# Mutating a nanobody against a bacterial glutamine amidotransferase type-2 domain protein

The target is a bacterial glutamine amidotransferase type-2 domain-containing protein, possibly just one part of it. The site is a largely helical surface, with an adjoining strand and loops.

Target sequence: MSRIPDKSRIRRQAQDDKPKEECAIFGIFNSSEASNFTYLGLYSMQHRGQESSGIVSSDGEHLYRYAGMGLVAHIFTETKLKELQGYAAIGHNRYSTTGASF

Starting binder, a 121-residue nanobody (VHH): EVQLVESGGGTVQPGGSLRLSCEVSGTLFRINVMGWDRQAPGKQRELVATILSERNINYADSVKGRFAISRDKDKNTVYLEMNNLKPEDTAVYYCDVKQLNRGTLKIHESWGQGTQVTVSS

Backbone model:
Amino acid sequence: MSRIPDKSRIRRQAQDDKPKEECAIFGIFNSSEASNFTYLGLYSMQHRGQESSGIVSSDGEHLYRYAGMGLVAHIFTETKLKELQGYAAIGHNRYSTTGASF
Amino acid sequence: EVQLVESGGGTVQPGGSLRLSCEVSGTLFRINVMGWDRQAPGKQRELVATILSERNINYADSVKGRFAISRDKDKNTVYLEMNNLKPEDTAVYYCDVKQLNRGTLKIHESWGQGTQVTVSS
């Protein structure tokens, strides 16, 4: 999956009459530090509405996945990041503006 | 340790343009992301844009299509081109960097002192 802007940002429309649900997506390819870059990318995009975060990485044969509720740095410990192996990774943040939804 | 110095702020009319610059002194960790936040009077600081690479850029919805973040080839300077400026863009703009220590996996954050952007007729 490319490093294209996340679908939540693309699908988000200015609609004042309903609760907003926002996500941010981050992706990187061809990096021995893929999950570390993805972690930092997600950290840099988090804000007060932060609800949850997840990362999927790949070494070309296997997928490695971890996700959790809360702030990015609370979710992804050193142990968890080291388990997210591979040279490609995609991550997401989910934001709640009116209540928990994920 | 790094230091960040913003420049390029000023006063412009609605519809005008400005280009902010942020110069970084010191050595950055290899795994870093730079960006711009802003804080308007009486409001919370908000994310404006982040850049990890030319292909990993994020914008706040309120500025998308009007602002462009870029980083020079040496990654010592980050720019924010602001076009079609509106009164609601009035704020102090802060450059920031977040760096990941590969050994400890701790994130180190540094901020500039800010540069004022005022959009008024």
């Amino acid at each position: 999956m490319s490093r294209i802007p996340d679908k939540s940002r693309i699908r988000r429309q200015a609609q004042d009459d309903k609760p907003k649900e926002e996500c941010a997506i981050f992706g990187i390819f061809n990096s021995s530090e893929a999950s570390n870059f993805t972690y930092l990318g997600l950290y840099s995009m988090q804000h007060r509405g932060q609800e949850s975060s997840g990362i999927v990485s790949s070494d070309g044969e296997h997928l490695y996945r971890y996700a959790g509720m809360g702030l990015v740095a609370h979710i992804f410990t050193e142990t968890k990041l080291k388990e997210l192996q591979g040279y490609a990774a995609i991550g997401h943040n989910r934001y709640s503006t009116t209540g928990a939804s994920f | 340790e790094v230091q960040l110095v913003e420049s390029g702020g000023g006063t412009v009319q609605p519809g005008g343009s400005l280009r902010l610059s942020c110069e970084v002194s010191g050595t950055l960790f290899r795994i870093n992301v730079m960006g711009w936040d802003r804080q308007a009077p009486g409001k919370q600081r908000e994310l404006v844009a982040t850049i990890l690479s030319e292909r990993n850029i994020n914008y706040a919805d309120s500025v998308k299509g009007r602002f462009a973040i870029s980083r020079d080839k040496d990654k010592n300077t980050v720019y924010l081109e602001m076009n079609n400026l509106k009164p609601e863009d009035t704020a102090v703009y802060y450059c920031d960097v977040k760096q990941l220590n590969r050994g400890t996996l701790k994130i180190h954050e540094s901020w500039g002192q800010g540069t004022q952007v005022t959009v008024s007729s």

Numbering is sequential along each chain and follows no antibody scheme. All structures and outcomes here are computed predictions, plausible but unverified by measurement. Mutations are always in the binder, and each design is built on and compared with the best design so far.

## T50I and N58D

Predicted affinity declines with these CDR2 mutations. I50 settles against target S44 and M45, which threonine only grazes, and D58 stays on M45. However, the pose shifts, separating binder I31 from target L40 and binder V33 from target S44. That displacement may outweigh the new packing, though neither mutation can be blamed alone.

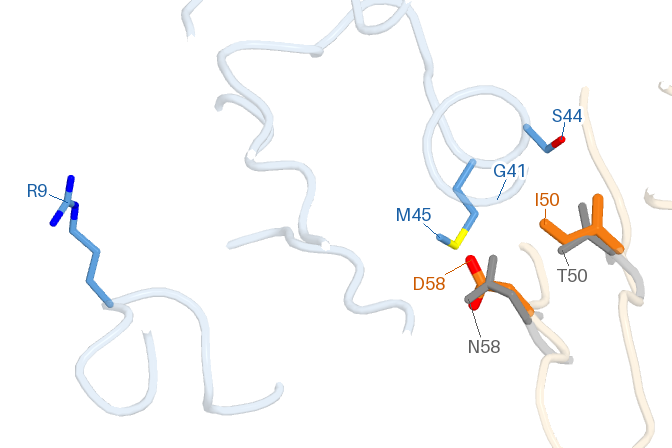
T50I and N58D, with old side chains in gray, new ones in orange, and target R9, G41, S44 and M45 in blue. The close-ups each come from a single predicted structure, whose polar contacts are dashed; a bond that most other predictions lack is treated as absent in the text.

## N101P

It would seem that N101P leaves predicted affinity lower. Neither residue at this CDR3 position touches the target consistently. Nearby, binder L105 gains contact with target Y39 and T77, including a backbone hydrogen bond to Y39, while binder R102 loses its packing against target E33. Proline restricts the backbone, so it may reshape the loop unfavorably.

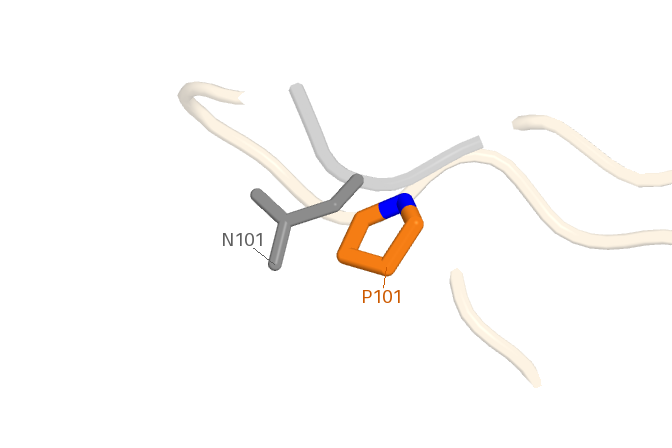
N101P, with no target residue close enough to be drawn.

## K98V

With K98V, the binder's modelled hold on the target loosens. In CDR3, lysine lies against target Y43 and S44, whereas valine meets Y43 and L40. Target L40 also gains binder L100 and loses binder I31. A short, branched side chain may be a poor substitute for lysine's reach.

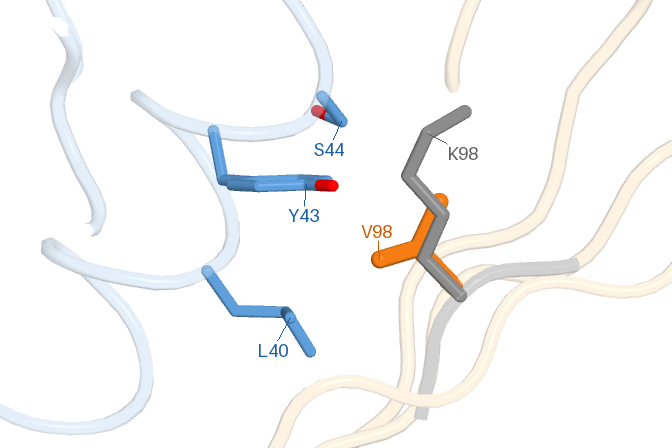
K98V beside target L40, Y43 and S44.

## I31L and V33I

With I31L and V33I in CDR1, the binder is predicted to hold the target more firmly. L31 keeps target E33, N36 and F37 but gives up L40, which binder L100 picks up. The larger I33 keeps target L40 and S44 and also reaches F26.

Better hydrophobic filling plausibly outweighs a lost hydrogen bond between binder Q44 and target R48. The credit belongs to the pair, and both carry forward.

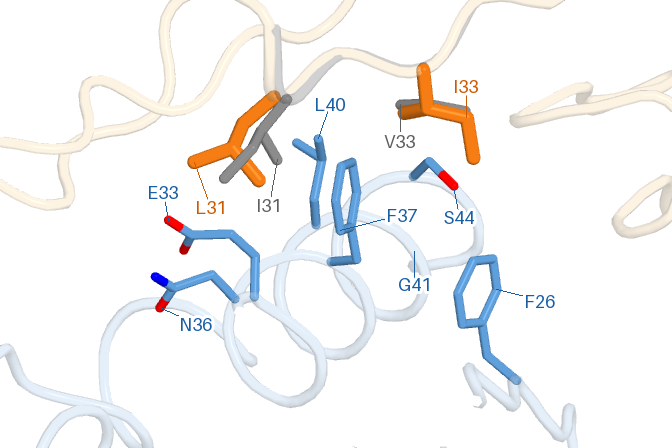
I31L and V33I among target F26, E33, N36, F37, L40 and S44.

## L52D

Once L52D is introduced, the predicted interaction stays about as strong. In CDR2, aspartate keeps target F37 but loses F26. Binder E54 gains target F37 and a hydrogen bond to target S31. Binder N56 trades target F26 and a hydrogen bond to the G27 backbone for I28, and binder I33 leaves target S44. Gains and losses appear to cancel, and L52 stays.

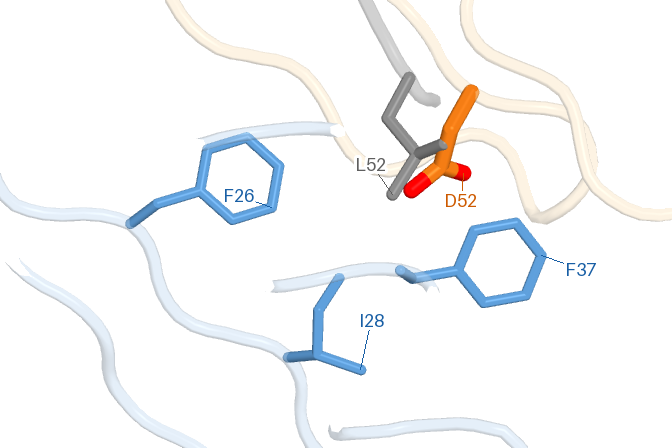
L52D near target F26, I28 and F37.

## L100F

Computed affinity falls with L100F. Both side chains at this CDR3 position touch target N36 and Y39, but phenylalanine exchanges L40 for L81, while binder L105 loses target L81. Leucine may simply fit this stretch of helix better than a rigid ring does.

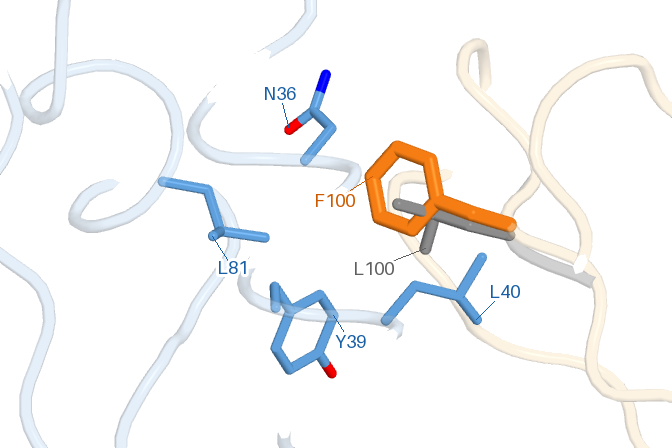
L100F with target N36, Y39, L40 and L81.

## R102Y and E109D

These CDR3 mutations would seem to leave predicted affinity far lower. Y102 still touches target E33 but cannot form arginine's salt bridge. D109, a methylene shorter than glutamate, touches target Y43 without the hydrogen bond. Binder L31 also loses target N36, and binder I33 loses target F26. The missing polar interactions are likely causes, in unknown proportions.

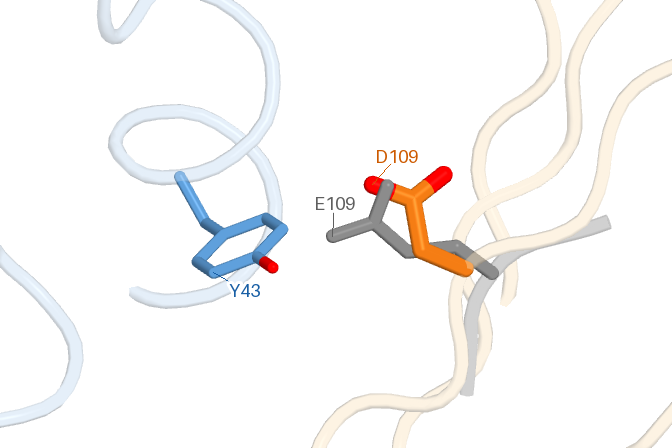
E109D beside target Y43.

## L105G

With L105G, the modelled hold tightens. Leucine rests against target E78 and L81, whereas glycine gives these up and makes a backbone hydrogen bond to target Y39. Removing the side chain may let CDR3 settle with less strain. L105G carries forward alongside I31L and V33I, and binder Q44 regains its hydrogen bond to target R48.

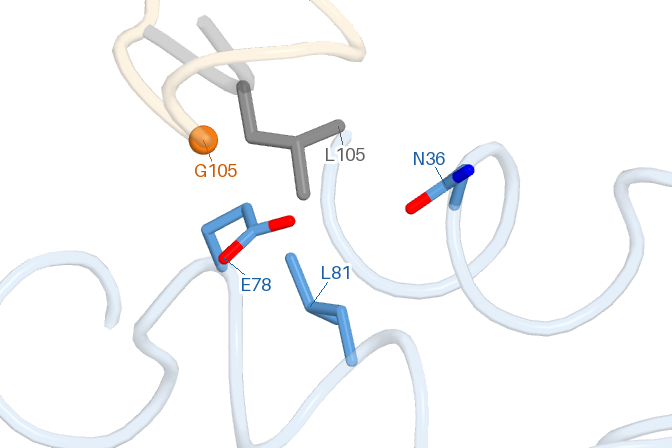
L105G with target N36, E78 and L81.

## L52F

With L52F, the binder is expected to hold the target far less firmly. Phenylalanine keeps leucine's contacts with target F26 and F37 and adds I28, so the contacts do not explain the drop. Crowding among the aromatic rings is one possibility.

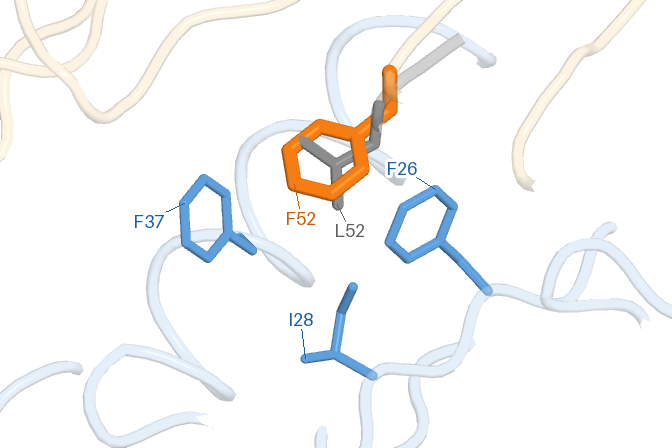
L52F among target F26, I28 and F37.

## G105V

Once G105V is introduced, the predicted interaction weakens. Valine retains the backbone hydrogen bond to target Y39 and adds packing against Y39, T77 and E78, while binder R102 loses packing against target E33. Since glycine outperforms both leucine and valine, its small size or backbone freedom probably matters beyond that hydrogen bond.

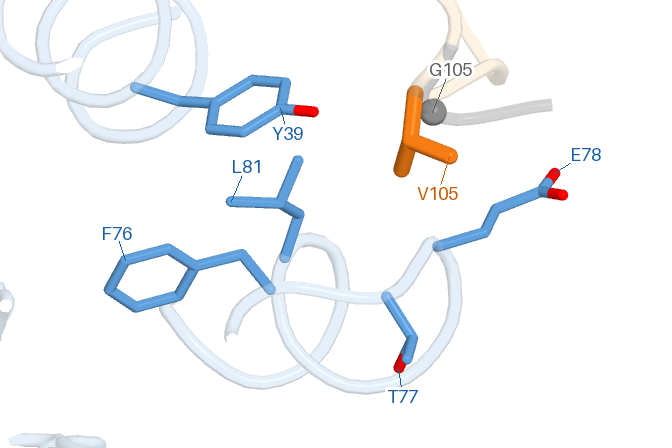
G105V near target Y39, F76, T77, E78 and L81.

## G103S

Predicted affinity with G103S shows no real departure from the best design so far. Glycine and serine alike only brush target E78, so this CDR3 position seems to offer a hydroxyl little to do. G103 stays.

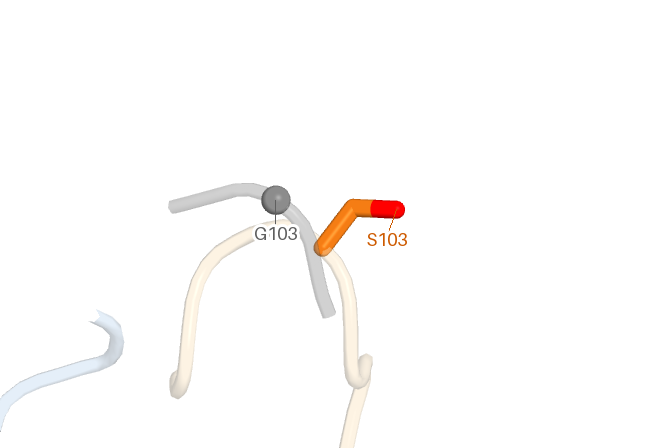
G103S, with no target residue near enough to show.

## L31F and N58L

It would seem that this pair leaves computed affinity lower. F31 keeps target E33 and F37 but loses N36, while L58 adds target F26 to M45. Their neighbors change partners too: binder I33 trades target S44 for F37, binder L52 trades F37 for G41, and binder N56 trades F26 for I28. This repacking may fit less well, and either mutation could be responsible.

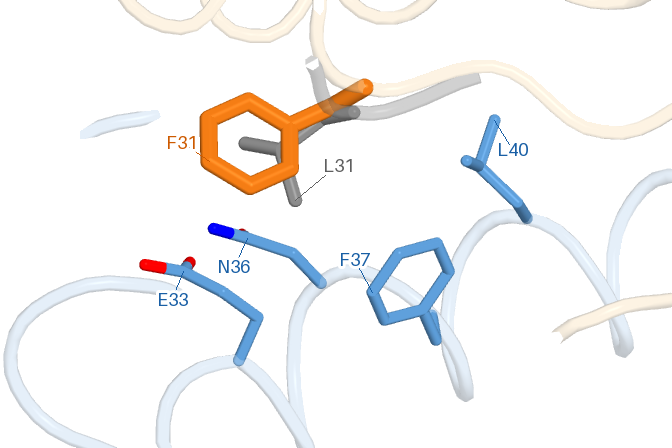
L31F with target E33, N36, F37 and L40.

## L100N and I107L

With these CDR3 mutations, the predicted hold loosens greatly. Polar N100 only skims target N36, Y39 and L40, where leucine sits snugly. L107 keeps target Y43 but loses isoleucine's contacts with Y39 and L40. Both mutations withdraw packing from the same hydrophobic patch, which probably explains their joint cost.

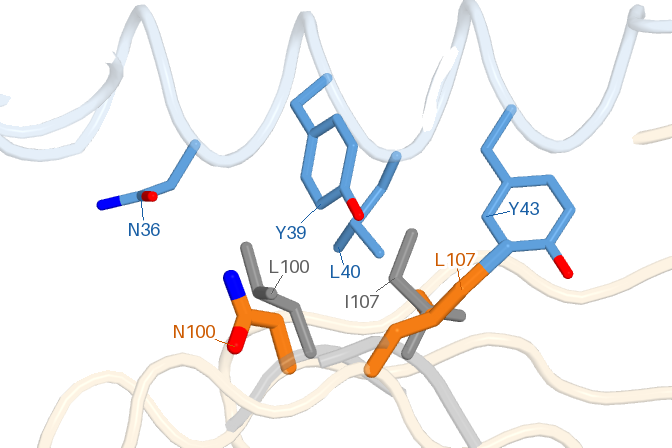
L100N and I107L facing target N36, Y39, L40 and Y43.

## L52D with G105 in place

With L52D, the binder is now predicted to hold the target more firmly. As before, D52 keeps target F37 and leaves F26, binder E54 engages target S31 and F37, and binder N56 moves to target I28, with the same losses elsewhere.

Only L105G distinguishes this design from the earlier L52D design, and the contacts do not explain the different outcome. The benefit may depend on the background. L52D carries forward.

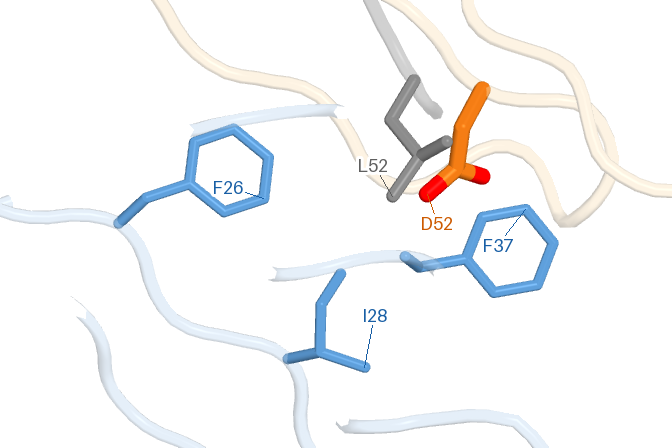
L52D beside target F26, I28 and F37.

## G103H

Once G103H is introduced, the modelled interaction persists at about the same strength. Histidine, like glycine, hardly reaches target E78, and binder R102 loses packing against target E33 at no evident cost. As with serine, the position looks tolerant, and G103 stays.

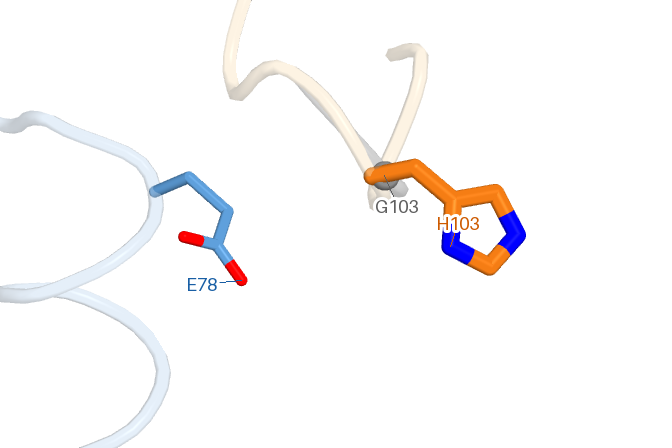
G103H near target E78.

## K98Y

Expected affinity declines with K98Y. Tyrosine keeps lysine's contacts with target Y43 and S44, and binder I33 gains target F26. However, binder E109 loses both its hydrogen bond and its packing with target Y43, and binder Q44 comes away from target R48. Taken with K98V, this suggests that a long, slender, positive side chain suits the space beside binder E109.

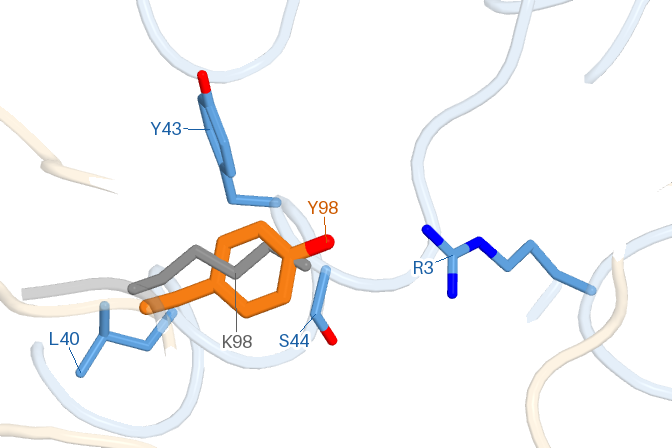
K98Y with target R3, L40, Y43 and S44.

## S53Y

S53Y would seem to leave predicted affinity where it is. In CDR2, tyrosine lies against target F37, which serine scarcely meets. Meanwhile, target E33 loses its salt bridge with binder R30 and its packing with binder R102. These changes may offset each other, and S53 stays.

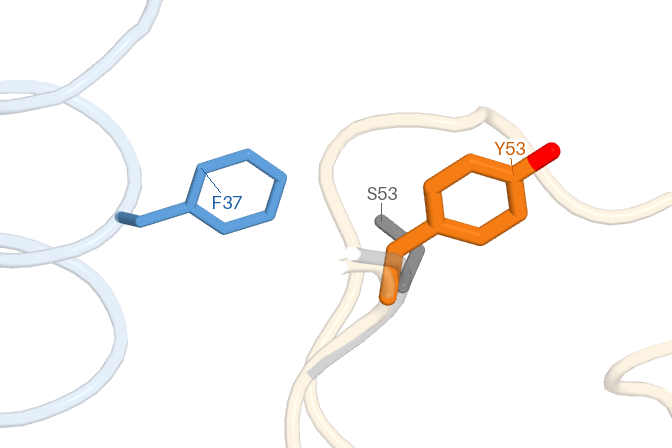
S53Y beside target F37.

## L31G and D52S

With L31G and D52S, the computed hold loosens sharply. Leucine's packing against target E33, N36 and F37 gives way to glancing contact with F37 and L40. S52 touches target F37 as aspartate does. The contacts point toward a gap left at binder position 31, but neither mutation is tested alone.

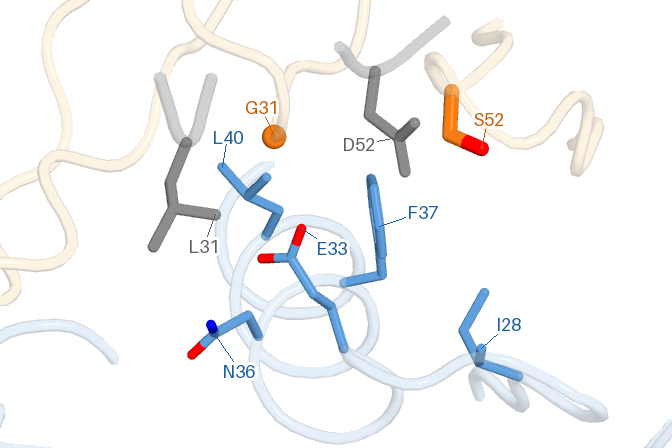
L31G and D52S with target I28, E33, N36, F37 and L40.

## N58E

With N58E, the binder is predicted to hold the target about as firmly. In this background asparagine lies against target F26, and glutamate does likewise. The added charge finds no evident partner, and N58 stays.

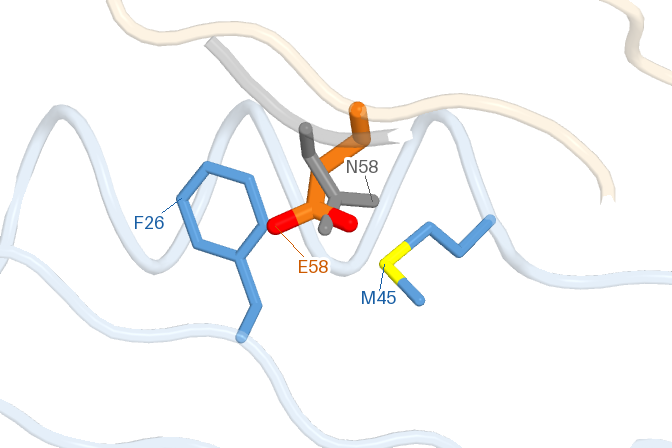
N58E near target F26 and M45.

## The overall best design: I31L, V33I, L52D and L105G

This design is predicted to bind far better than the starting nanobody, and its interface is modelled with confidence.

Final sequence: EVQLVESGGGTVQPGGSLRLSCEVSGTLFRLNIMGWDRQAPGKQRELVATIDSERNINYADSVKGRFAISRDKDKNTVYLEMNNLKPEDTAVYYCDVKQLNRGTGKIHESWGQGTQVTVSS

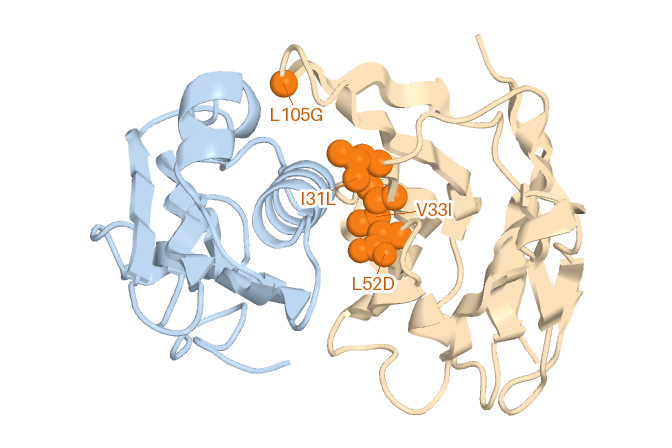
The final complex, with the target in pale blue, the binder in pale orange and side chains that differ from the start as orange spheres.

## What this target wants from a binder

The predictions favor aliphatic side chains against the target helix bearing N36, F37, Y39, L40 and Y43. Binder L31, I33, L100 and I107 supply them. Shape appears to matter as much as hydrophobicity, since designs with phenylalanine at binder position 31, 52 or 100 all fare worse, although L31F is only tested in a pair.

Around that core, the predictions favor long, charged side chains. Binder R30 and R102 form salt bridges with target E33, binder E109 hydrogen-bonds to target Y43, and binder K98 lies along target Y43 and S44.

Smaller residues are favored at binder position 105, where glycine bonds through its backbone to target Y39, and, with that glycine present, at position 52, where aspartate accompanies a hydrogen bond from binder E54 to target S31. Binder positions 53, 58 and 103 tolerate the single mutations tried, without predicted gain.

The predictions argue most strongly against phenylalanine at binder position 52, and against paired mutations that strip packing from the helix or remove polar links to target E33 and Y43. On this surface, extra contacts alone are a poor guide to predicted affinity.